# An antibody Fv against an ArsR family regulator

Let's begin with the surface our antibody covers. On this ArsR family transcriptional regulator from Burkholderiaceae, neighboring helices present a patch of alanine, glycine, leucine and serine, with arginines along its edges.

Here is the target: MDYTPGISHLASLLADPGRAAMLWALMDGSARPAGELALIAGLSASSTSGHLARLSEGGLLVAETRGRNRYYRLAAPEIGVAIEALASASLASQPPRLRAVPVSRTAPPALRQARLL

And here is the starting Fv: VH: QVQLVQSGAEVKKPGSSVKVSCRASGGSINDLAISWVRQAPGQGLEWMGGIVPRYDVTHYAQKFQGRVTITADASTSTAYMELSSLRSEDTAVYYCARLVDRYDPDSDGYTLVFDYWGQGTLVTVSS VL: AIRMTQSPSSVSASVGDRVTITCRASQSIGDELAWYQQKPGKAPKLLIYSASDLESGVPSRFSGSGSGTDFTLTISSLQPEDFATYYCQQSYDIQLTFGPGTKVDIK

Co-folded model of the target and the binder:
Amino acid sequence: MDYTPGISHLASLLADPGRAAMLWALMDGSARPAGELALIAGLSASSTSGHLARLSEGGLLVAETRGRNRYYRLAAPEIGVAIEALASASLASQPPRLRAVPVSRTAPPALRQARLL
Amino acid sequence: QVQLVQSGAEVKKPGSSVKVSCRASGGSINDLAISWVRQAPGQGLEWMGGIVPRYDVTHYAQKFQGRVTITADASTSTAYMELSSLRSEDTAVYYCARLVDRYDPDSDGYTLVFDYWGQGTLVTVSS
Amino acid sequence: AIRMTQSPSSVSASVGDRVTITCRASQSIGDELAWYQQKPGKAPKLLIYSASDLESGVPSRFSGSGSGTDFTLTISSLQPEDFATYYCQQSYDIQLTFGPGTKVDIK
């Protein structure tokens, strides 16, 4: 079975640091409000809305409205598994100089969050 | 209903530091985004920075970068703001406030707002 | 950081008057603007979000309008309890900023 088109689609959705940070925050399977995801990604609300729309249209997120908030979660557990695998591969592929800064200064928030899952 | 209760007023000397606490009750601090906003006497509101404790994500206003440290302790449900190298112009009321989003389905957009505020903490810096 | 300005800096008005306060952003912020009311000795209270949406529990005499760089808060019929200072706040940028405030005094 050729999975190249599906892998390319997933990779294109993950290719943005803001989208990656938001997906990483959702790795515990929780539904989180869009404003919290914007804060995590360090992005404006309009930029975040655009990213969340792309991720939802791409099948990576589902949205639900609760009162005056819109919440997002991963669409399936397989997406979380894929993101965790990419995070592991990313660490393994980094040049040693980029990884060699000791201790907590080299642990971005997304990597710390992944440990909680 | 979440409530934010701050530590009491403080009098500090120039060059010292102050650490103000903000305890969340009616919910865990790990479910909140908390900002610190100050107001000098007779002046406007000034955002200093904030924290999303669940993810240990902090943002600082450029003006305060290097002097302010914002932390949270989930075990006590408390956020902290520490301001160092105090000057007389740091005399102000310091508020903690919950930062939340408001979604507008007509524009499909979000606004980040402060929907609940602590009572404020007066910090006076005088020699 | 996005600079916010407000006009007028203060206004004196009578009960029943229509009061209009303007807020201007140094760049387009879409509709990502909130309005707050602050009474002396109290913390601010959220009135309006997304430029024009009324927060729950806020009287309908308050309204907001505008988009882009120019925004307006209107009190259609000023009440004695509306004596306060009013602040706009943008959230378009993570560097949140407030306007300098407009003081409304009741004659």

Numbering is sequential along each chain, without an antibody scheme. The structures are models, and every effect on binding is an estimate that no experiment has tested. Each mutant is compared with its parent, the best design so far.

## Heavy-chain p.Leu99Phe + light-chain p.Glu55Leu

We start with a pair. Heavy-chain Leu99 rests against target Leu39, and light-chain Glu55 forms a salt bridge with target Arg68.

Replacing them with phenylalanine and leucine is predicted to be highly unfavorable for binding. The model cannot place this mutant reliably, so we cannot tell whether added bulk or lost charge is responsible. We keep the parent.

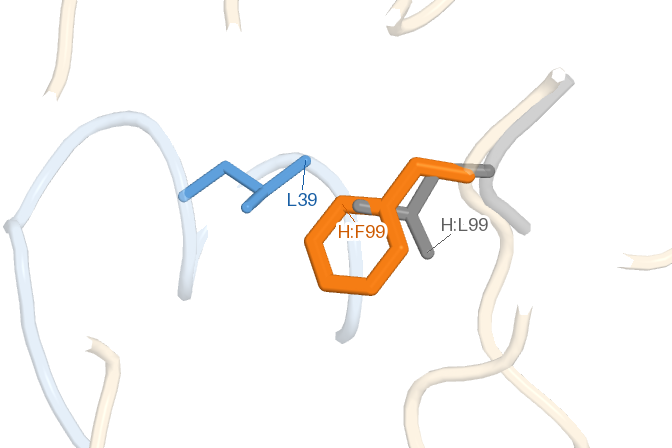
Heavy-chain p.Leu99Phe beside target Leu39, with the old side chain gray, the new one orange and the target blue. Throughout, dashed lines are the polar contacts of just the one model drawn; some don't hold up in repeat predictions, and the text doesn't count them.

## Light-chain p.Tyr92Asp

In CDR-L3, light-chain Tyr92 leans on target Ser46. With aspartate here, predicted affinity rises sharply.

The aspartate residue hydrogen-bonds to the backbone of target Ala45 and Ser46. They sit at the start of a helix, where exposed amides plausibly welcome a small, negative partner. This mutant becomes the parent.

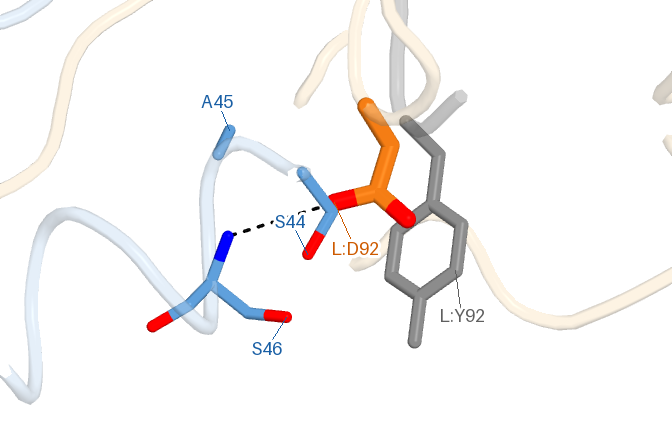
Light-chain p.Tyr92Asp with target Ser44, Ala45 and Ser46.

## Heavy-chain p.Tyr110Glu

Now to CDR-H3, where heavy-chain Tyr110 covers target Ala34, Gly35 and Ala45. Grafting glutamate onto the parent greatly loosens its modeled grip.

Glutamate makes a salt bridge with target Arg70 but leaves those small residues, apparently a poor exchange. Tyrosine stays.

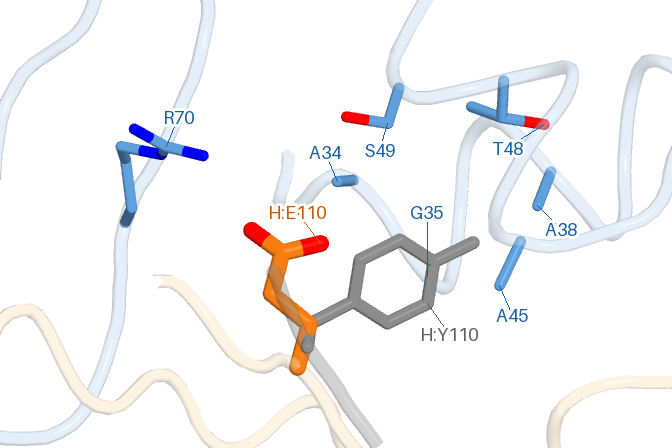
Heavy-chain p.Tyr110Glu with target Ala34, Gly35, Ala45 and Arg70.

## Heavy-chain p.Tyr110Pro

Suppose proline replaces the tyrosine over that same patch. The replacement is predicted to be unfavorable for binding.

Proline touches the same residues, but heavy-chain Asp108 loses its salt bridge to target Arg70 as new backbone hydrogen bonds appear. Its rigid ring may reshape the loop, and we leave it behind.

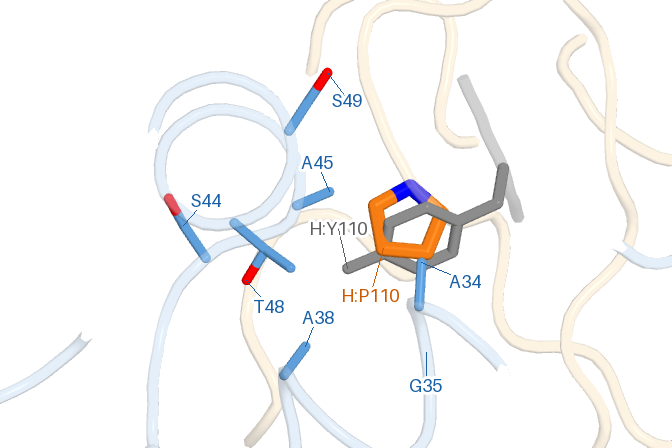
Heavy-chain p.Tyr110Pro with target Ala34, Gly35 and Ala45.

## Heavy-chain p.Tyr110Gln

What about exchanging that ring for a flexible, uncharged side chain? With glutamine, affinity is expected to decrease.

Of the tyrosine's partners, only target Ala34 remains, and heavy-chain Asp101 loses a backbone hydrogen bond to target Asn69. Glutamine probably covers the patch too thinly. The parent stands.

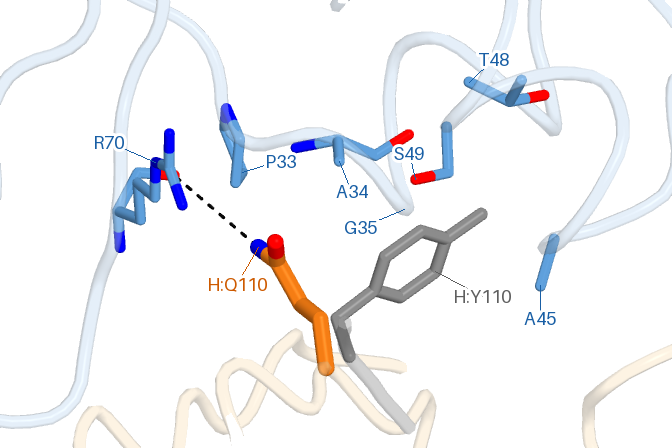
Heavy-chain p.Tyr110Gln with target Ala34, Gly35 and Ala45.

## Heavy-chain p.Leu112Thr

Nearby in CDR-H3, heavy-chain Leu112 lies against target Gly35 and Leu39. Putting threonine into the parent weakens its predicted hold severely.

No dependable binding arrangement emerges, so we have no contacts to inspect. A shorter, more polar side chain may suit this greasy spot poorly. We retain leucine.

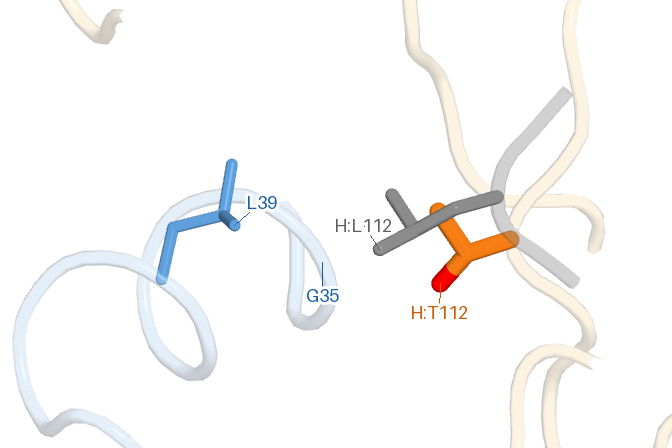
Heavy-chain p.Leu112Thr with target Gly35 and Leu39.

## Light-chain p.Glu55Asp

Back in CDR-L2, light-chain Glu55 pairs with target Arg68. Shortening it to aspartate is predicted to be roughly neutral for binding.

The salt bridge survives, suggesting that the flexible arginine can meet either acid. Glutamate carries forward.

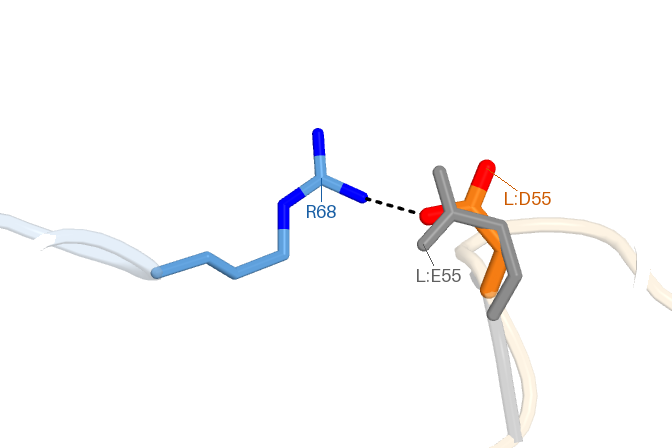
Light-chain p.Glu55Asp with target Arg68.

## Heavy-chain p.Tyr110Phe

Here we remove just the hydroxyl from heavy-chain Tyr110, over target Ala34, Gly35 and Ala45. With this replacement, affinity is expected to increase.

Phenylalanine keeps those contacts and adds target Ala38 and Thr48, although heavy-chain Leu112 slips off target Leu39. With no hydroxyl to accommodate, the ring probably settles more snugly. This is our new parent.

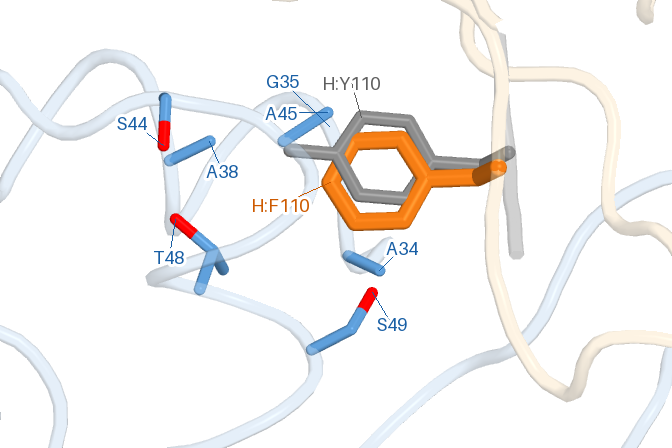
Heavy-chain p.Tyr110Phe with target Ala34, Gly35, Ala38, Ala45 and Thr48.

## Heavy-chain p.Val52Arg

Over in CDR-H2, heavy-chain Val52 touches target Glu36 and Leu39. Grafting in arginine loosens the modeled grip dramatically.

Arginine forms a salt bridge with target Glu36, but it approaches the positive target Arg32 and gives up Leu39. Heavy-chain Tyr55 also leaves target Ala25. Repulsion and disturbed packing likely outweigh the new bridge, and valine stays.

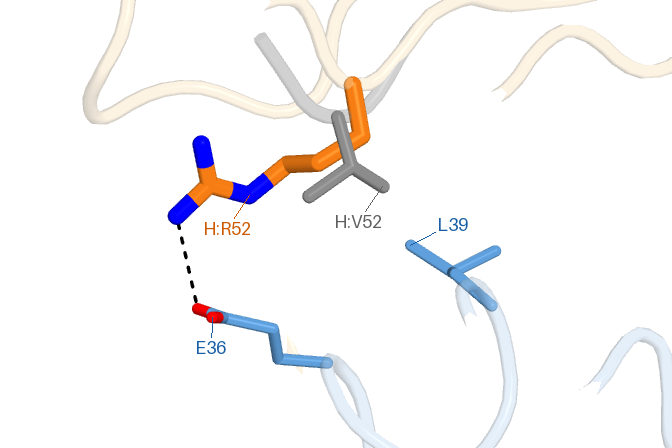
Heavy-chain p.Val52Arg with target Glu36 and Leu39.

## Heavy-chain p.Val52Ala

Now go smaller against target Glu36 and Leu39. Trimming that valine to alanine is predicted to be unfavorable for binding.

Alanine makes no consistent contact, and heavy-chain Tyr55 again loses its hydrogen bond to target Ala25, despite finding other partners. A methyl group seems too short here. The parent is unchanged.

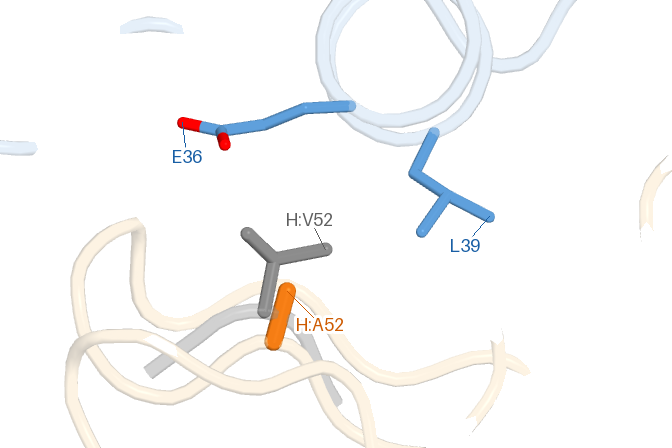
Heavy-chain p.Val52Ala with target Glu36 and Leu39.

## Heavy-chain p.Arg102Tyr + p.Leu112Phe

Heavy-chain Arg102 lies against target Arg68, positive beside positive, while heavy-chain Leu112 now touches only target Gly35. With tyrosine and phenylalanine in their places, predicted affinity increases.

Heavy-chain Tyr102 contacts target Arg68 without the repulsion, and light-chain Tyr49 joins it there. Heavy-chain Phe112 spans target Gly35, Leu39 and Ala45. Charge relief and fuller packing could both help, but this mutant cannot separate them. Both replacements enter the parent.

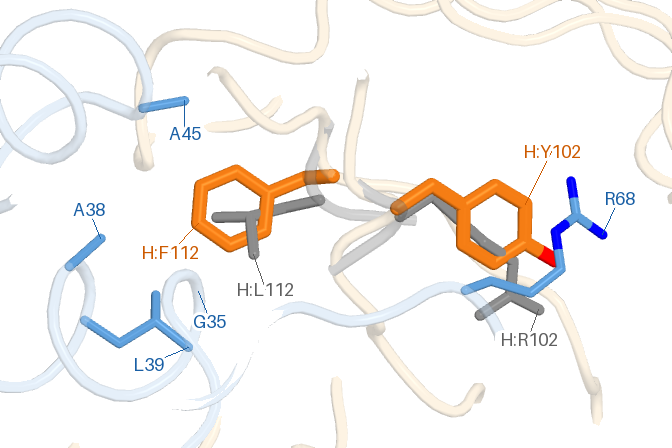
Heavy-chain p.Arg102Tyr + p.Leu112Phe with target Gly35, Leu39, Ala45 and Arg68.

## Heavy-chain p.Phe112Asp

Take that new ring off target Gly35, Leu39 and Ala45, and substitute aspartate. The predicted hold becomes far weaker.

Aspartate merely grazes target Gly35, and light-chain Tyr49 lets go of target Arg68. We probably pay both for lost packing and for placing a charge against nonpolar surface. Phenylalanine stays.

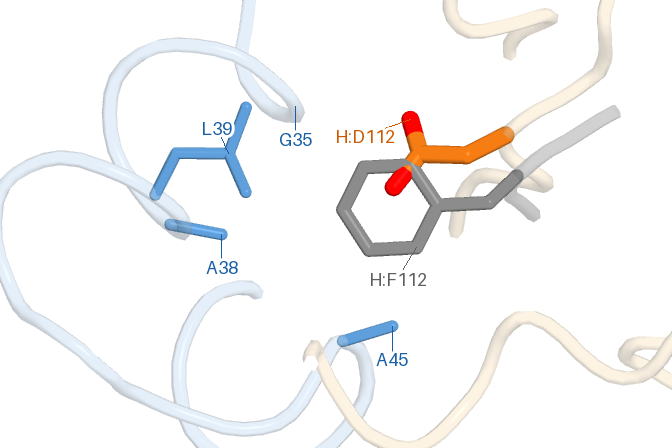
Heavy-chain p.Phe112Asp with target Gly35, Leu39 and Ala45.

## Heavy-chain p.Tyr102Pro + light-chain p.Tyr49Pro

Both tyrosines touch target Arg68, and light-chain Tyr49, a framework residue, also hydrogen-bonds to it. Turning both into proline is predicted to be very unfavorable for binding.

Neither proline maintains target contact, and the bridge from heavy-chain Asp108 to target Arg70 disappears. Backbone distortion may compound the loss of the rings, though we cannot assign blame to either replacement alone. We adopt neither.

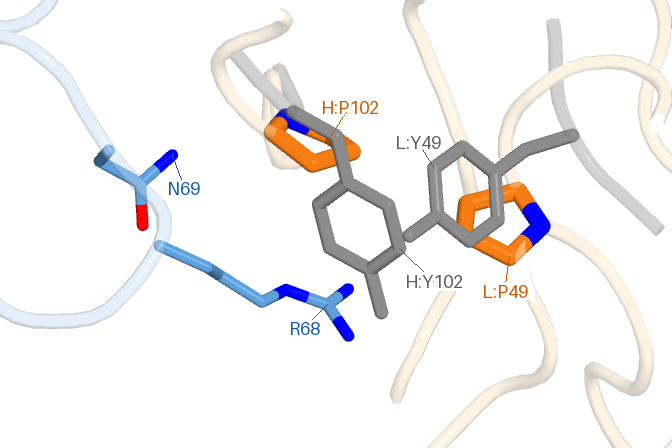
Heavy-chain p.Tyr102Pro + light-chain p.Tyr49Pro with target Arg68 and Asn69.

## Heavy-chain p.Phe110Tyr

Heavy-chain Phe110 covers target Ala34, Gly35, Ala38, Ala45 and Thr48. If we restore its hydroxyl in the present parent, affinity is expected to fall steeply.

Tyrosine hydrogen-bonds to target Tyr72 and touches target Ser49, but keeps only Ala34 from that patch. The hydroxyl seems to draw the ring out of its seat. We keep phenylalanine.

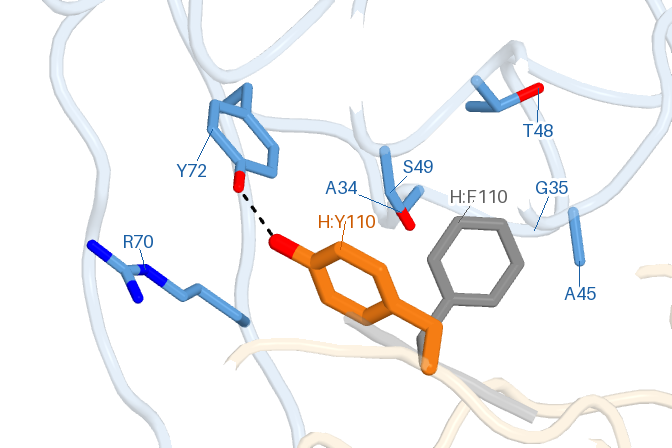
Heavy-chain p.Phe110Tyr with target Ala34, Ala45, Ser49 and Tyr72.

## Heavy-chain p.Tyr103Leu

Heavy-chain Tyr103 lies along target Asn69 and Arg70, and its backbone hydrogen-bonds to that of target Arg68. Grafting in leucine leaves the modeled grip about the same.

Leucine preserves the backbone bond and both neighbors, so an aromatic ring appears dispensable here. With no clear gain, the parent remains.

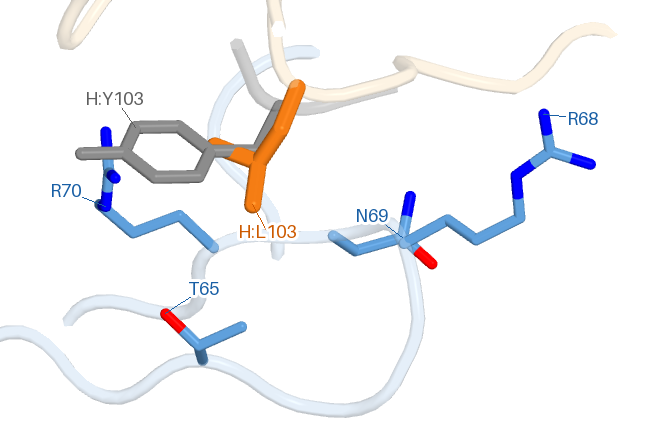
Heavy-chain p.Tyr103Leu with target Arg68, Asn69 and Arg70.

## Heavy-chain p.Phe112Leu

Now return heavy-chain Phe112, across target Gly35, Leu39 and Ala45, to leucine while keeping heavy-chain Tyr102. This is predicted to be unfavorable for binding.

Leucine reaches only target Gly35. The comparison isolates half of our earlier pair and suggests that the larger ring contributes in its own right, so we retain it.

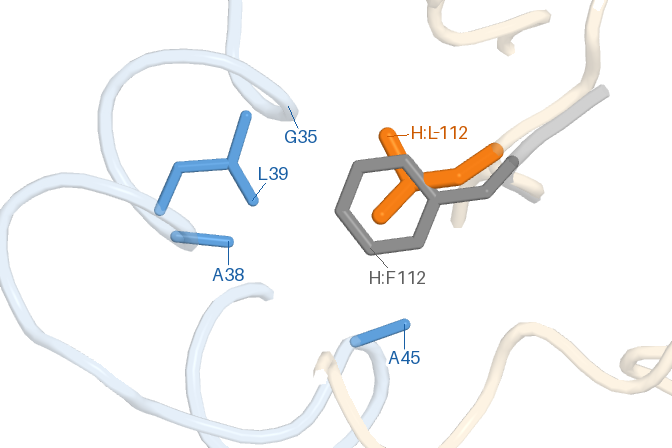
Heavy-chain p.Phe112Leu with target Gly35, Leu39 and Ala45.

## Heavy-chain p.Arg102Tyr + p.Tyr110Phe + p.Leu112Phe + light-chain p.Tyr92Asp

These replacements give our best design overall, predicted to bind far better than the starting Fv.

Its sequence is: VH: QVQLVQSGAEVKKPGSSVKVSCRASGGSINDLAISWVRQAPGQGLEWMGGIVPRYDVTHYAQKFQGRVTITADASTSTAYMELSSLRSEDTAVYYCARLVDYYDPDSDGFTFVFDYWGQGTLVTVSS VL: AIRMTQSPSSVSASVGDRVTITCRASQSIGDELAWYQQKPGKAPKLLIYSASDLESGVPSRFSGSGSGTDFTLTISSLQPEDFATYYCQQSDDIQLTFGPGTKVDIK

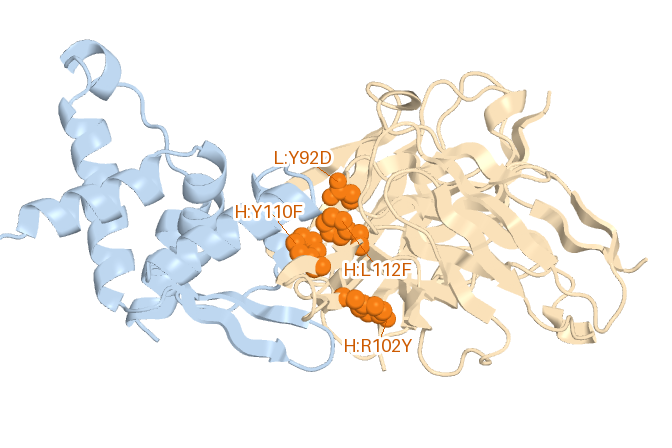
The whole final complex, with the target pale blue, the binder pale orange and the replaced side chains as orange spheres.

So what does this target want? The predictions favor phenylalanines at heavy-chain 110 and 112, covering the nonpolar surface around target Gly35 and Ala45. They favor aspartate at light-chain 92, meeting the start of a helix, and a compact hydrophobic valine at heavy-chain 52, against target Leu39.

Around target Arg68, the favored design has tyrosines at heavy-chain 102 and light-chain 49, though their individual contributions remain unresolved. Light-chain 55 accepts either acid, and heavy-chain 103, bonded through its backbone, accepts tyrosine or leucine.

The predictions argue against smaller or more polar side chains on the nonpolar patch, positive charge near target Arg32, and proline where we have seen it tried. And remember that, in these models, a new salt bridge or hydrogen bond does not make up for uncovering that patch.